# Substitutions at a minibinder interface with a TNT domain-containing protein

## Sequences

The target is a TNT domain-containing protein from Arsukibacterium sp. MJ3, and the binder is an 83-residue helical minibinder.

Target sequence: MKLGKQTSKRLTRKVDDVVWPPNRGFDGDSVPASLIPGAKIDRFGSPHGTFVSPDGTPFSARSLPASSANKPLNTYVVVKPIQVEAGNAAPWFNQPGGGIQFELPKTVQELVDSGHLK

Starting binder sequence: MSVEELEKELEKILKKLGLKPSPIPGVTGPEGNPFNWLFFQFSPRMVKRRAKELGKEKEAEEWEKLKKEYKKALKKLWEKEKQ

Computed backbone of the complex, before any changes:
């Protein structure tokens, strides 16, 4: 009998009862906007996501899963103009939300690689 | 209404609700306006909640209507500037 503990753990962990927010997490409307050189933005955890906030936005205003608070808060500086969708985070994950969120056109890592963020 | 007229009306309503907008550095809208901040700083829930506390629910309804018009006007300007 093959030991399938890793497969079972992955299947169990892939069964996710988390309900993700609609509208990509925006509370109501989002609008197009541009981030200009010198702007500071940040994000908890991995650079492989597309959502960031103005530097220093309180954690509870971001409507992230509570586990995200344990991840590093990484700050980036805009080097070249980036067009984004801007709006407010809806309440979700038992967090009040209401903070500003920007949806980037590419992941943070991709924008670092292209020289748009540092 | 123009983007500028909509911004003035939106700000006027926020002031009636005692909500004081402040700038968000590094964000611009079309035409390079560095102050595209008035419309993100207060979520619809915050505006509705404040309006209810003050008995000014009609002002919150008007604010939301004007914000939708503002979004349309901004998108038109963005499209025009890129073409």
């Amino acid at each position: 009998m093959k030991l399938g503990k890793q497969t079972s753990k992955r299947l169990t962990r892939k069964v996710d009862d988390v309900v993700w927010p609609p509208n990509r997490g925006f509370d109501g409307d989002s609008v197009p906007a541009s981030l200009i050189p010198g702007a500071k933005i940040d994000r908890f955890g991995s650079p492989h996501g597309t959502f960031v906030s103005p530097d220093g936005t309180p954690f509870s205003a971001r409507s992230l899963p509570a586990s995200s608070a344990n991840k590093p808060l990484n700050t980036y500086v805009v080097v070249k103009p980036i067009q984004v969708e801007a709006g407010n985070a809806a309440p979700w994950f038992n967090q009040p939300g209401g903070g500003i969120q920007f949806e980037l056109p590419k992941t943070v890592q991709e924008l670092v690689d292209s020289g748009h963020l540092k | 209404m123009s983007v500028e007229e909509l911004e003035k009306e939106l700000e006027k309503i926020l002031k009636k609700l005692g909500l004081k907008p402040s700038p968000i550095p590094g964000v611009t809208g079309p035409e390079g306006n560095p102050f595209n901040w008035l419309f993100f700083q207060f979520s619809p829930r915050m505006v509705k909640r404040r309006a209810k506390e003050l008995g000014k629910e009609k002002e919150a309804e008007e604010w939301e209507k004007l914000k939708k018009e503002y979004k349309k006007a901004l998108k038109k300007l963005w499209e025009k500037e890129k073409q």

Every structure, contact and outcome below is computed; none has been measured in an experiment.

## The site

The target site is largely nonpolar. Val31, Pro32, Ala33, Ile36, Pro54, Ala86, Ile100 and Phe102 supply most of its surface, while Asp27, Asp29 and Glu85 add negative charge.

In the starting model, the binder meets this site with the loop before its helix 2, and with helices 2, 3 and 4. In the loop, Ile24 and Val27 make nonpolar contacts, and Gly26 and Thr28 form backbone-to-backbone hydrogen bonds with target Ile36 and Ser34. Binder Phe40 on helix 2 lies against Val31, Ala86 and Ile100. Arg45 on helix 3 pairs with Asp27, and Lys71 on helix 4 pairs with Asp29. Trp78, further along helix 4, covers Pro32, Ala33 and Ser34.

Each trial is compared with the parent sequence, meaning the best design up to that point.

## The binder loop and helix 2

Trial 1 makes the substitution I24L in the loop, where the isoleucine rests against target Pro54 and Ile100. The variant is level with the parent sequence by the score, so the parent stays. Leu24 keeps both contacts, and binder Pro30 gains one with Pro32. The likely reason for the small effect is that leucine and isoleucine are alike in size and polarity.

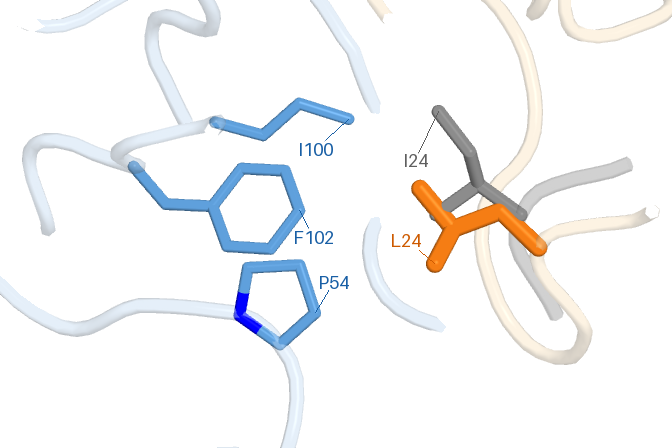
Close-up of I24L with target residues Pro54, Ile100 and Phe102 in blue, the old side chain in gray and the new one in orange. The close-ups each come from a single predicted structure, whose polar contacts are dashed; some don't hold up in repeat predictions, and the text doesn't count them.

Trial 2 makes F42M, in the loop leading to helix 3. Phe42 has only a marginal contact with target Asn88. By the model, the variant is about as likely to bind as the parent sequence, which is retained. Met42 is equally marginal, and a residue with so little contact probably has little to lose. The salt bridge between binder Lys71 and Asp29 is absent from this model, without a visible cost.

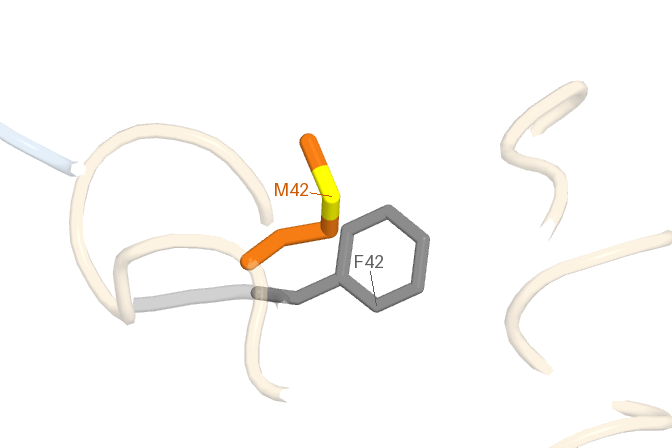
Close-up of F42M, with no target residue close enough to be drawn.

Trial 3 combines G26Y, F40E and P44S. Gly26 holds its backbone hydrogen bond with Ile36, Phe40 covers Val31, Ala86 and Ile100 while its backbone bonds to Asn88, and Pro44, at the start of helix 3, lightly touches Asp27 and Asn88. The triple variant is inferior by the score and is not carried forward. Its predicted pose is too uncertain to assign new contacts. A charged glutamate in place of Phe40 suits a nonpolar surface poorly and may contribute, but the three effects cannot be separated.

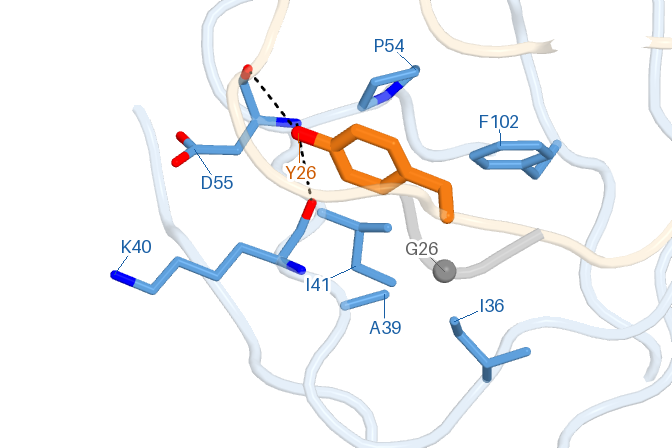
Close-up of G26Y with target residues Ile36, Ala39, Lys40, Ile41, Pro54, Asp55 and Phe102.

Trial 4 returns to position 40 with F40Y alone, replacing the phenylalanine that touches Val31, Ala86 and Ile100. The result is a tie by the score, and the parent sequence stands. Tyr40 still lies against Val31, and its backbone still bonds to Asn88, though the contacts with Ala86 and Ile100 are gone. Retaining an aromatic ring may be what keeps the change tolerable.

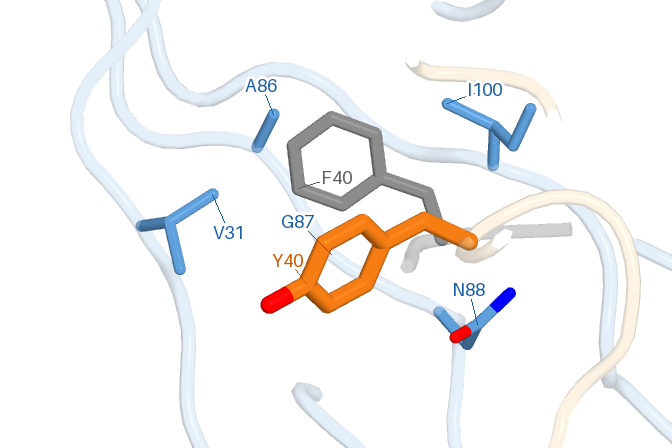
Close-up of F40Y with target residues Val31, Ala86, Gly87, Asn88 and Ile100.

Trial 5 makes I24M, again at the loop residue touching Pro54 and Ile100. The model rates it no more and no less likely to bind, and the parent sequence is kept. Met24 holds Pro54 but not Ile100. As with leucine, the side chain remains nonpolar, which probably explains the tolerance.

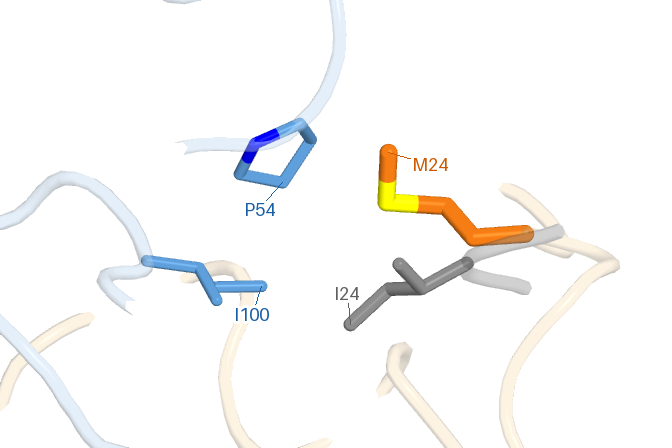
Close-up of I24M with target residues Pro54 and Ile100.

## Helix 4

Trial 6 combines K67M, L74V and K82R. Leu74 rests against target Val31, whereas Lys67 and Lys82 only graze Asn88 and Gln83. The combination is superior by the score and becomes the parent sequence. None of the three new side chains has a steady target contact. Nearby, the Lys71 side chain now hydrogen-bonds to the backbone of Asp29 instead of forming a salt bridge. These contacts do not explain the gain, and no single substitution can be credited.

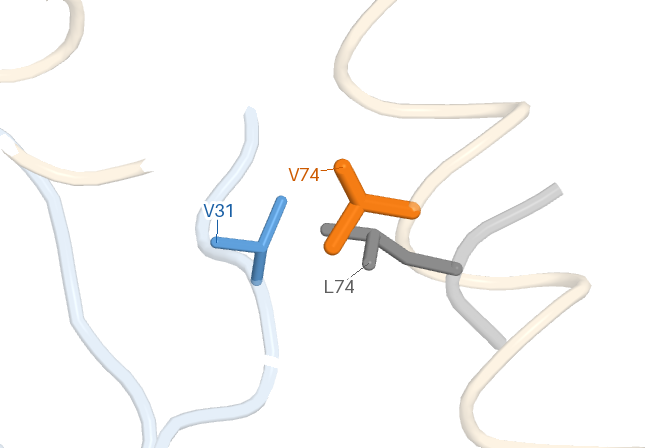
Close-up of L74V with target residue Val31.

Trial 7 combines P25V, K71Y and W78V. Pro25 touches Ala39 lightly. Lys71 contacts Asp29 and Val31 and bonds to the Asp29 backbone, while Trp78 covers Pro32 and Ala33 and its side chain bonds to the Pro32 backbone. By the model, this variant is far less likely to bind, and it is dropped. The new pose is too uncertain to read contacts from. Losing the lysine's positive charge near Asp29 and the bulk of tryptophan could both matter, but the trial does not separate them.

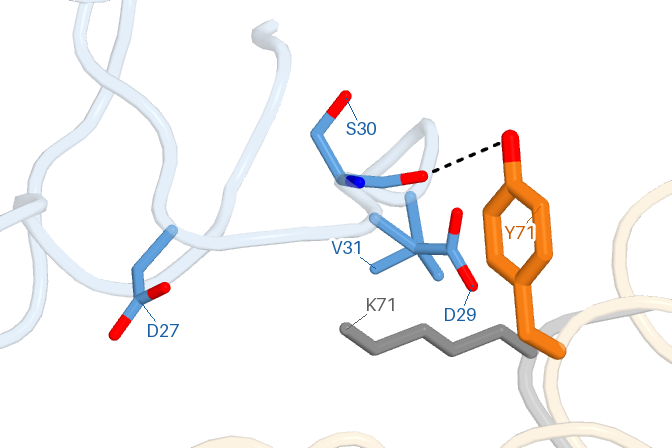
Close-up of K71Y with target residues Asp27, Asp29, Ser30 and Val31.

Trial 8 combines G26R, K75Y and W78L. Gly26 supplies the backbone hydrogen bond with Ile36, Lys75 lightly touches Pro32, and Trp78 has the contacts just described. This variant too is far inferior by the score, leaving the parent sequence in place. Again the pose is too uncertain to show what the new residues do. Leucine is smaller than tryptophan and cannot hydrogen-bond through its side chain, a plausible but unisolated part of the loss.

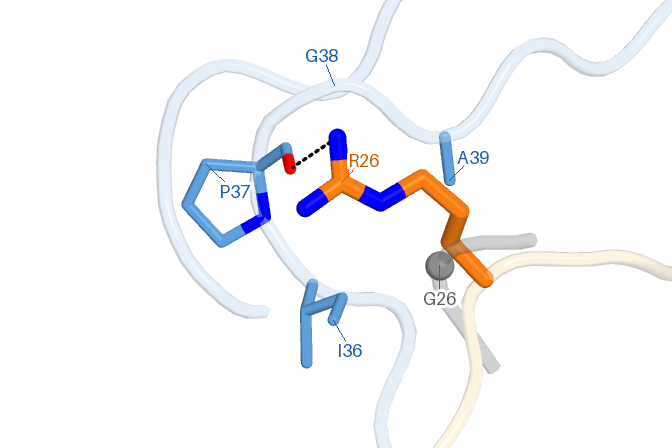
Close-up of G26R with target residues Ile36, Pro37, Gly38 and Ala39.

## Loop and helix 4 together

Trial 9 repeats I24L on the current parent sequence, in which Ile24 touches Pro54 alone. The two designs are equivalent by the score, and the parent is unchanged. Leu24 keeps the Pro54 contact, while Trp78 gains one with Gln83. The close similarity of the two side chains again offers a simple reason.

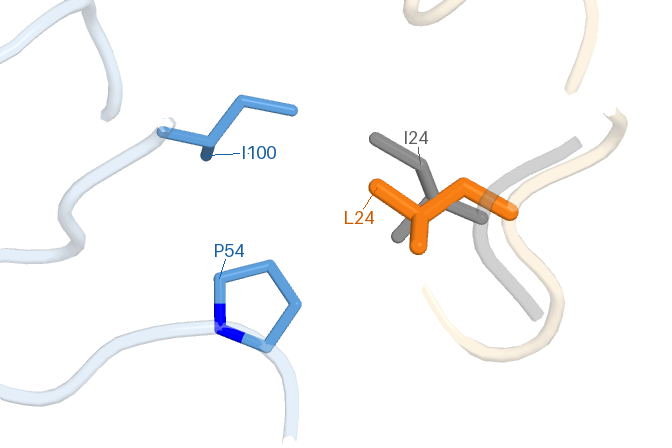
Close-up of I24L with target residues Pro54 and Ile100.

Trial 10 joins I24L with W78R and R82K. Ile24 rests against Pro54, Trp78 covers Pro32 and Ala33 and bonds to the Pro32 backbone, and Arg82 has no steady contact. The variant is less likely to bind, by the model, and is set aside. Arg78 keeps Pro32 and bonds to Gln83 but loses Ala33; elsewhere, Val74 reaches Pro32 and Lys75 pairs with Asp29. Since I24L alone is neutral on this parent, suspicion falls on W78R, perhaps because arginine lacks tryptophan's broad aromatic surface. R82K is not tested alone, so this remains an inference.

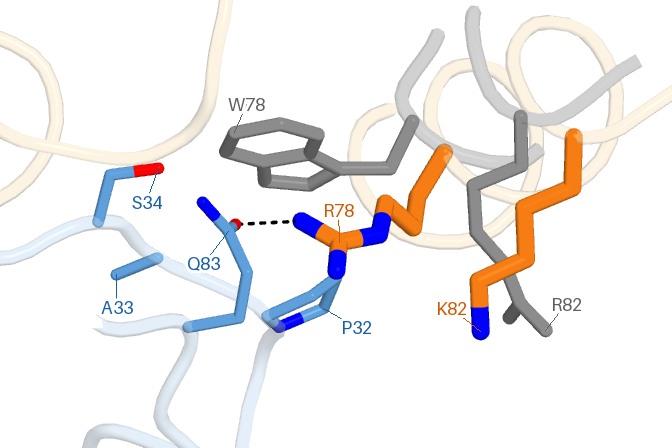
Close-up of W78R and R82K with target residues Pro32, Ala33, Ser34 and Gln83.

Trial 11 combines P25M, F42L and W78K. Pro25 has a slight contact with Ala39, Phe42 has no steady one, and Trp78 has the same role as before. The outcome is inferior by the score, and the parent sequence remains. Met25 and Leu42 make only slight contacts, with Ala39 and Asn88. Lys78 keeps Pro32 and bonds to Gln83 but loses Ala33, while Val74 gains Val31. Lysine's lack of an aromatic ring may again be the weakness, though the substitutions were made together.

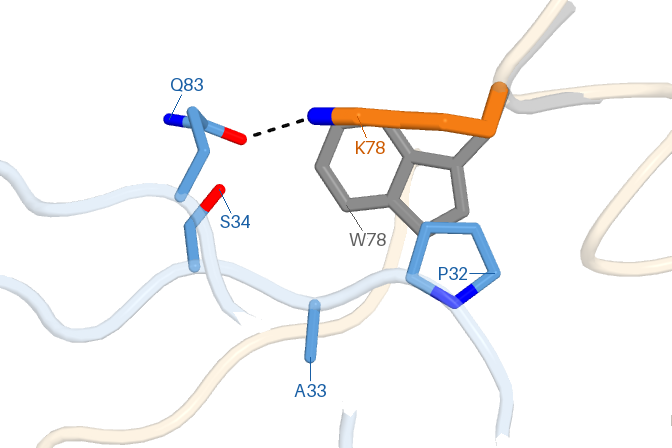
Close-up of W78K with target residues Pro32, Ala33, Ser34 and Gln83.

## Helix 3 beside Asp27

Trial 12 makes R45Q. Arg45 forms a salt bridge with target Asp27 and lies against Pro91. The change leaves the score about where it was, and the parent sequence is retained. Gln45 replaces the salt bridge with a hydrogen bond to Asp27 and keeps Pro91. A polar side chain able to hydrogen-bond seems sufficient here.

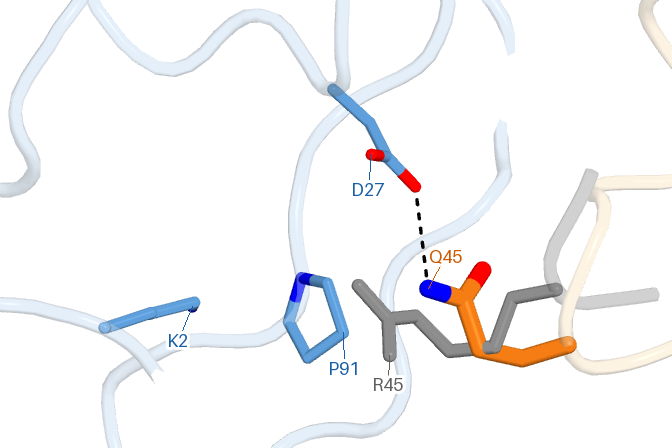
Close-up of R45Q with target residues Lys2, Asp27 and Pro91.

## Helix 2 and its neighbors on helix 4

Trial 13 combines W37F and K75R. Trp37, on helix 2, rests against Val31, Ala33 and Ala86, and Lys75 lightly touches Pro32. The pair is more likely to bind, by the model, and becomes the parent sequence. Phe37 keeps all three contacts. Arg75 lies against Pro32, pairs with Glu85 and uses its side chain to bond to the Ser30 backbone. Val74 gains Val31, and Trp78 gains Gln83 but loses its bond to the Pro32 backbone. Arginine's new charge pairing is a plausible source of the gain, but W37F is not ruled out.

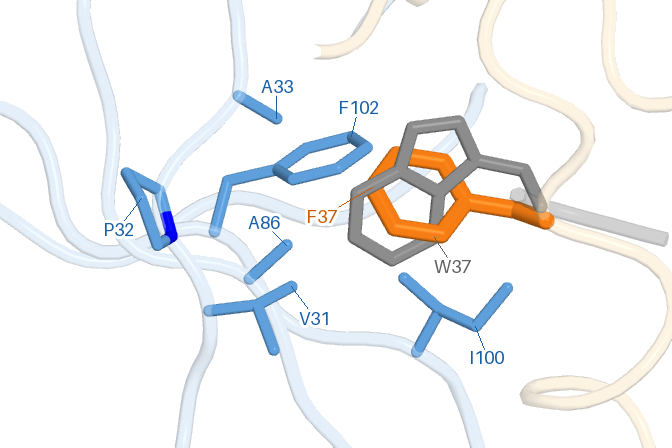
Close-up of W37F with target residues Val31, Pro32, Ala33, Ala86, Ile100 and Phe102.

Trial 14 combines F37V and V74M. Phe37 touches Val31, Ala33 and Ala86, and Val74 touches Val31. This variant is inferior by the score, so the parent sequence carries on. Val37 retains only faint contacts, with Ala33 and Ile100, whereas Met74 still meets Val31. The smaller side chain at position 37 probably fills the site less well, although the two changes are not separated.

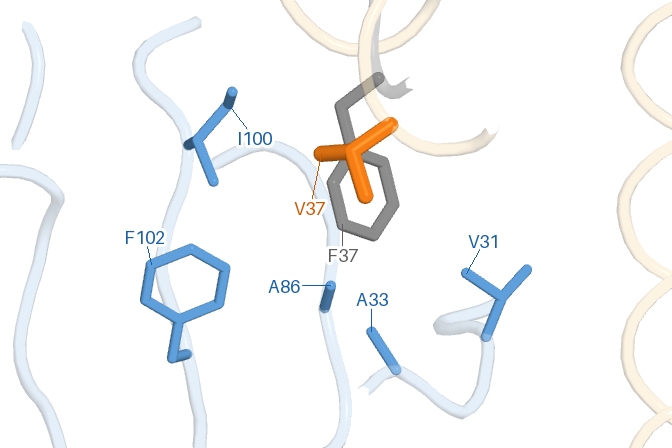
Close-up of F37V with target residues Val31, Ala33, Ala86, Ile100 and Phe102.

## The start of helix 3

Trial 15 makes P44R, replacing a proline that rests against target Asp27. The variant is superior by the score and is the new parent sequence. Arg44 forms a salt bridge with Asp27, while Arg45 gives up its own and Ser43 loses Asn88. As the only substitution, P44R accounts for the gain, probably through the attraction of opposite charges.

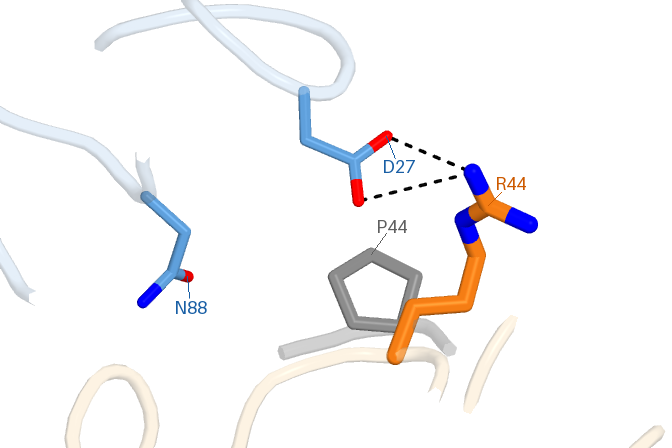
Close-up of P44R with target residues Asp27 and Asn88.

## The nonpolar face of helix 2

Trial 16 makes F40L. Phe40 now lies against Val31, Gly87 and Ile100, with its backbone bonded to Asn88. The model finds the variant neither more nor less likely to bind, and the parent sequence is kept. Leu40 contacts Ala86, Gly87 and Ile100 and keeps the backbone bond. Around it, Arg45 regains its salt bridge with Asp27, Ser43 regains Asn88 and Met46 reaches Gly98, while Ile24 loses Ile100. A sizeable nonpolar side chain appears to be enough.

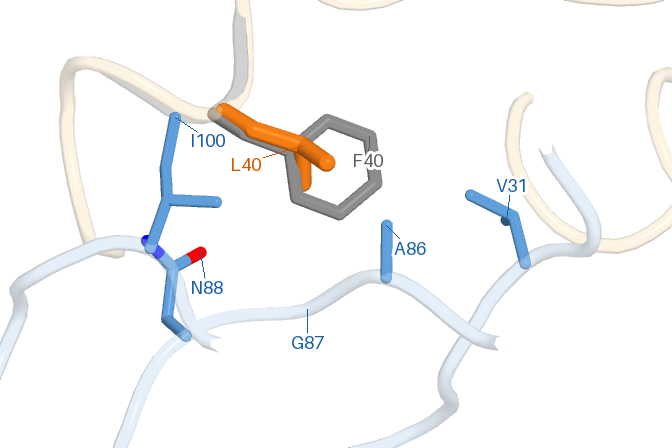
Close-up of F40L with target residues Val31, Ala86, Gly87, Asn88 and Ile100.

Trial 17 makes F37E, at the phenylalanine touching Val31, Ala33 and Ala86. It is far inferior by the score, and the parent sequence is retained. Glu37 has no steady target contact, and the whole binder is predicted in a different pose. A negative charge is a poor match for this nonpolar patch, which likely explains the loss.

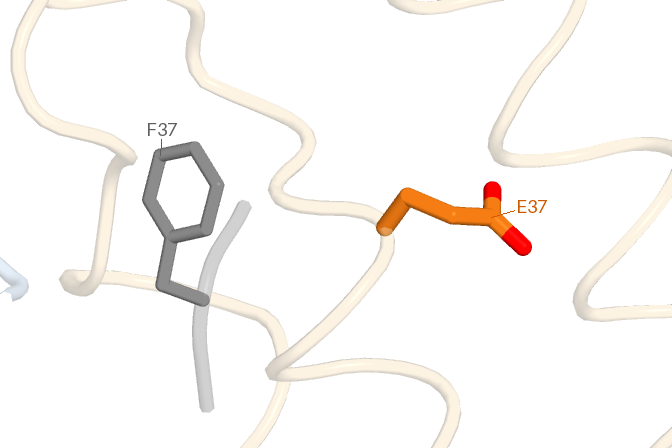
Close-up of F37E with the old binder laid onto the new pose, and no target residue close enough to be drawn.

## The final design

The best design overall is the one from trial 15, carrying K67M, L74V, K82R, W37F, K75R and P44R. It is far superior to the starting design by the score, and its interface is predicted with confidence.

Final binder sequence: MSVEELEKELEKILKKLGLKPSPIPGVTGPEGNPFNFLFFQFSRRMVKRRAKELGKEKEAEEWEKLMKEYKKAVRKLWEKERQ

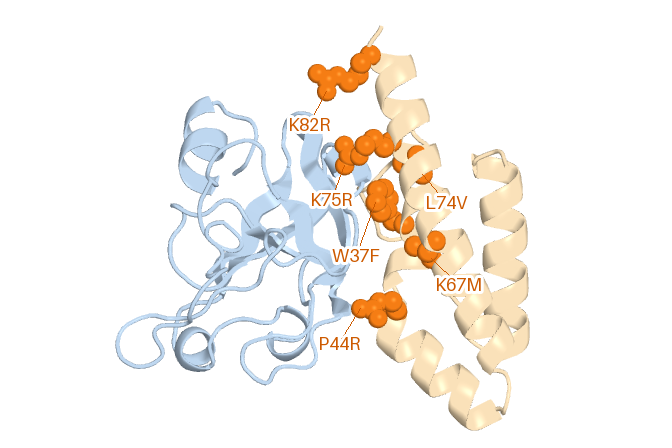
The whole final complex, with the target in pale blue, the binder in pale orange and the side chains that differ from the start as orange spheres.

## What this target wants from a binder

The predictions favor a nonpolar core with positive charge at its edges. Position 37 matters most clearly: an aromatic residue, Trp or Phe, suits Val31, Ala33 and Ala86, glutamate alone is strongly disfavored, and valine looks too small, though it was tried only alongside V74M. Position 40 is more forgiving, accepting Phe, Tyr or Leu; glutamate appears only in an inferior combination. Position 24 accepts Ile, Leu or Met against Pro54.

On helix 4, the predictions favor keeping Trp78 over Pro32 and Ala33. Val, Leu, Arg and Lys there all belong to inferior variants, but always with other substitutions. Lys71 suits Asp29, and Arg75 can reach Glu85 and Ser30, with the same caution about combined changes.

Near Asp27, arginine at position 44 has the clearest support, while position 45 works with Arg or Gln. Gly26 is best left alone for its backbone bond to Ile36, since Tyr and Arg there appear only in inferior combinations. Position 42, at the margin, offers little to gain.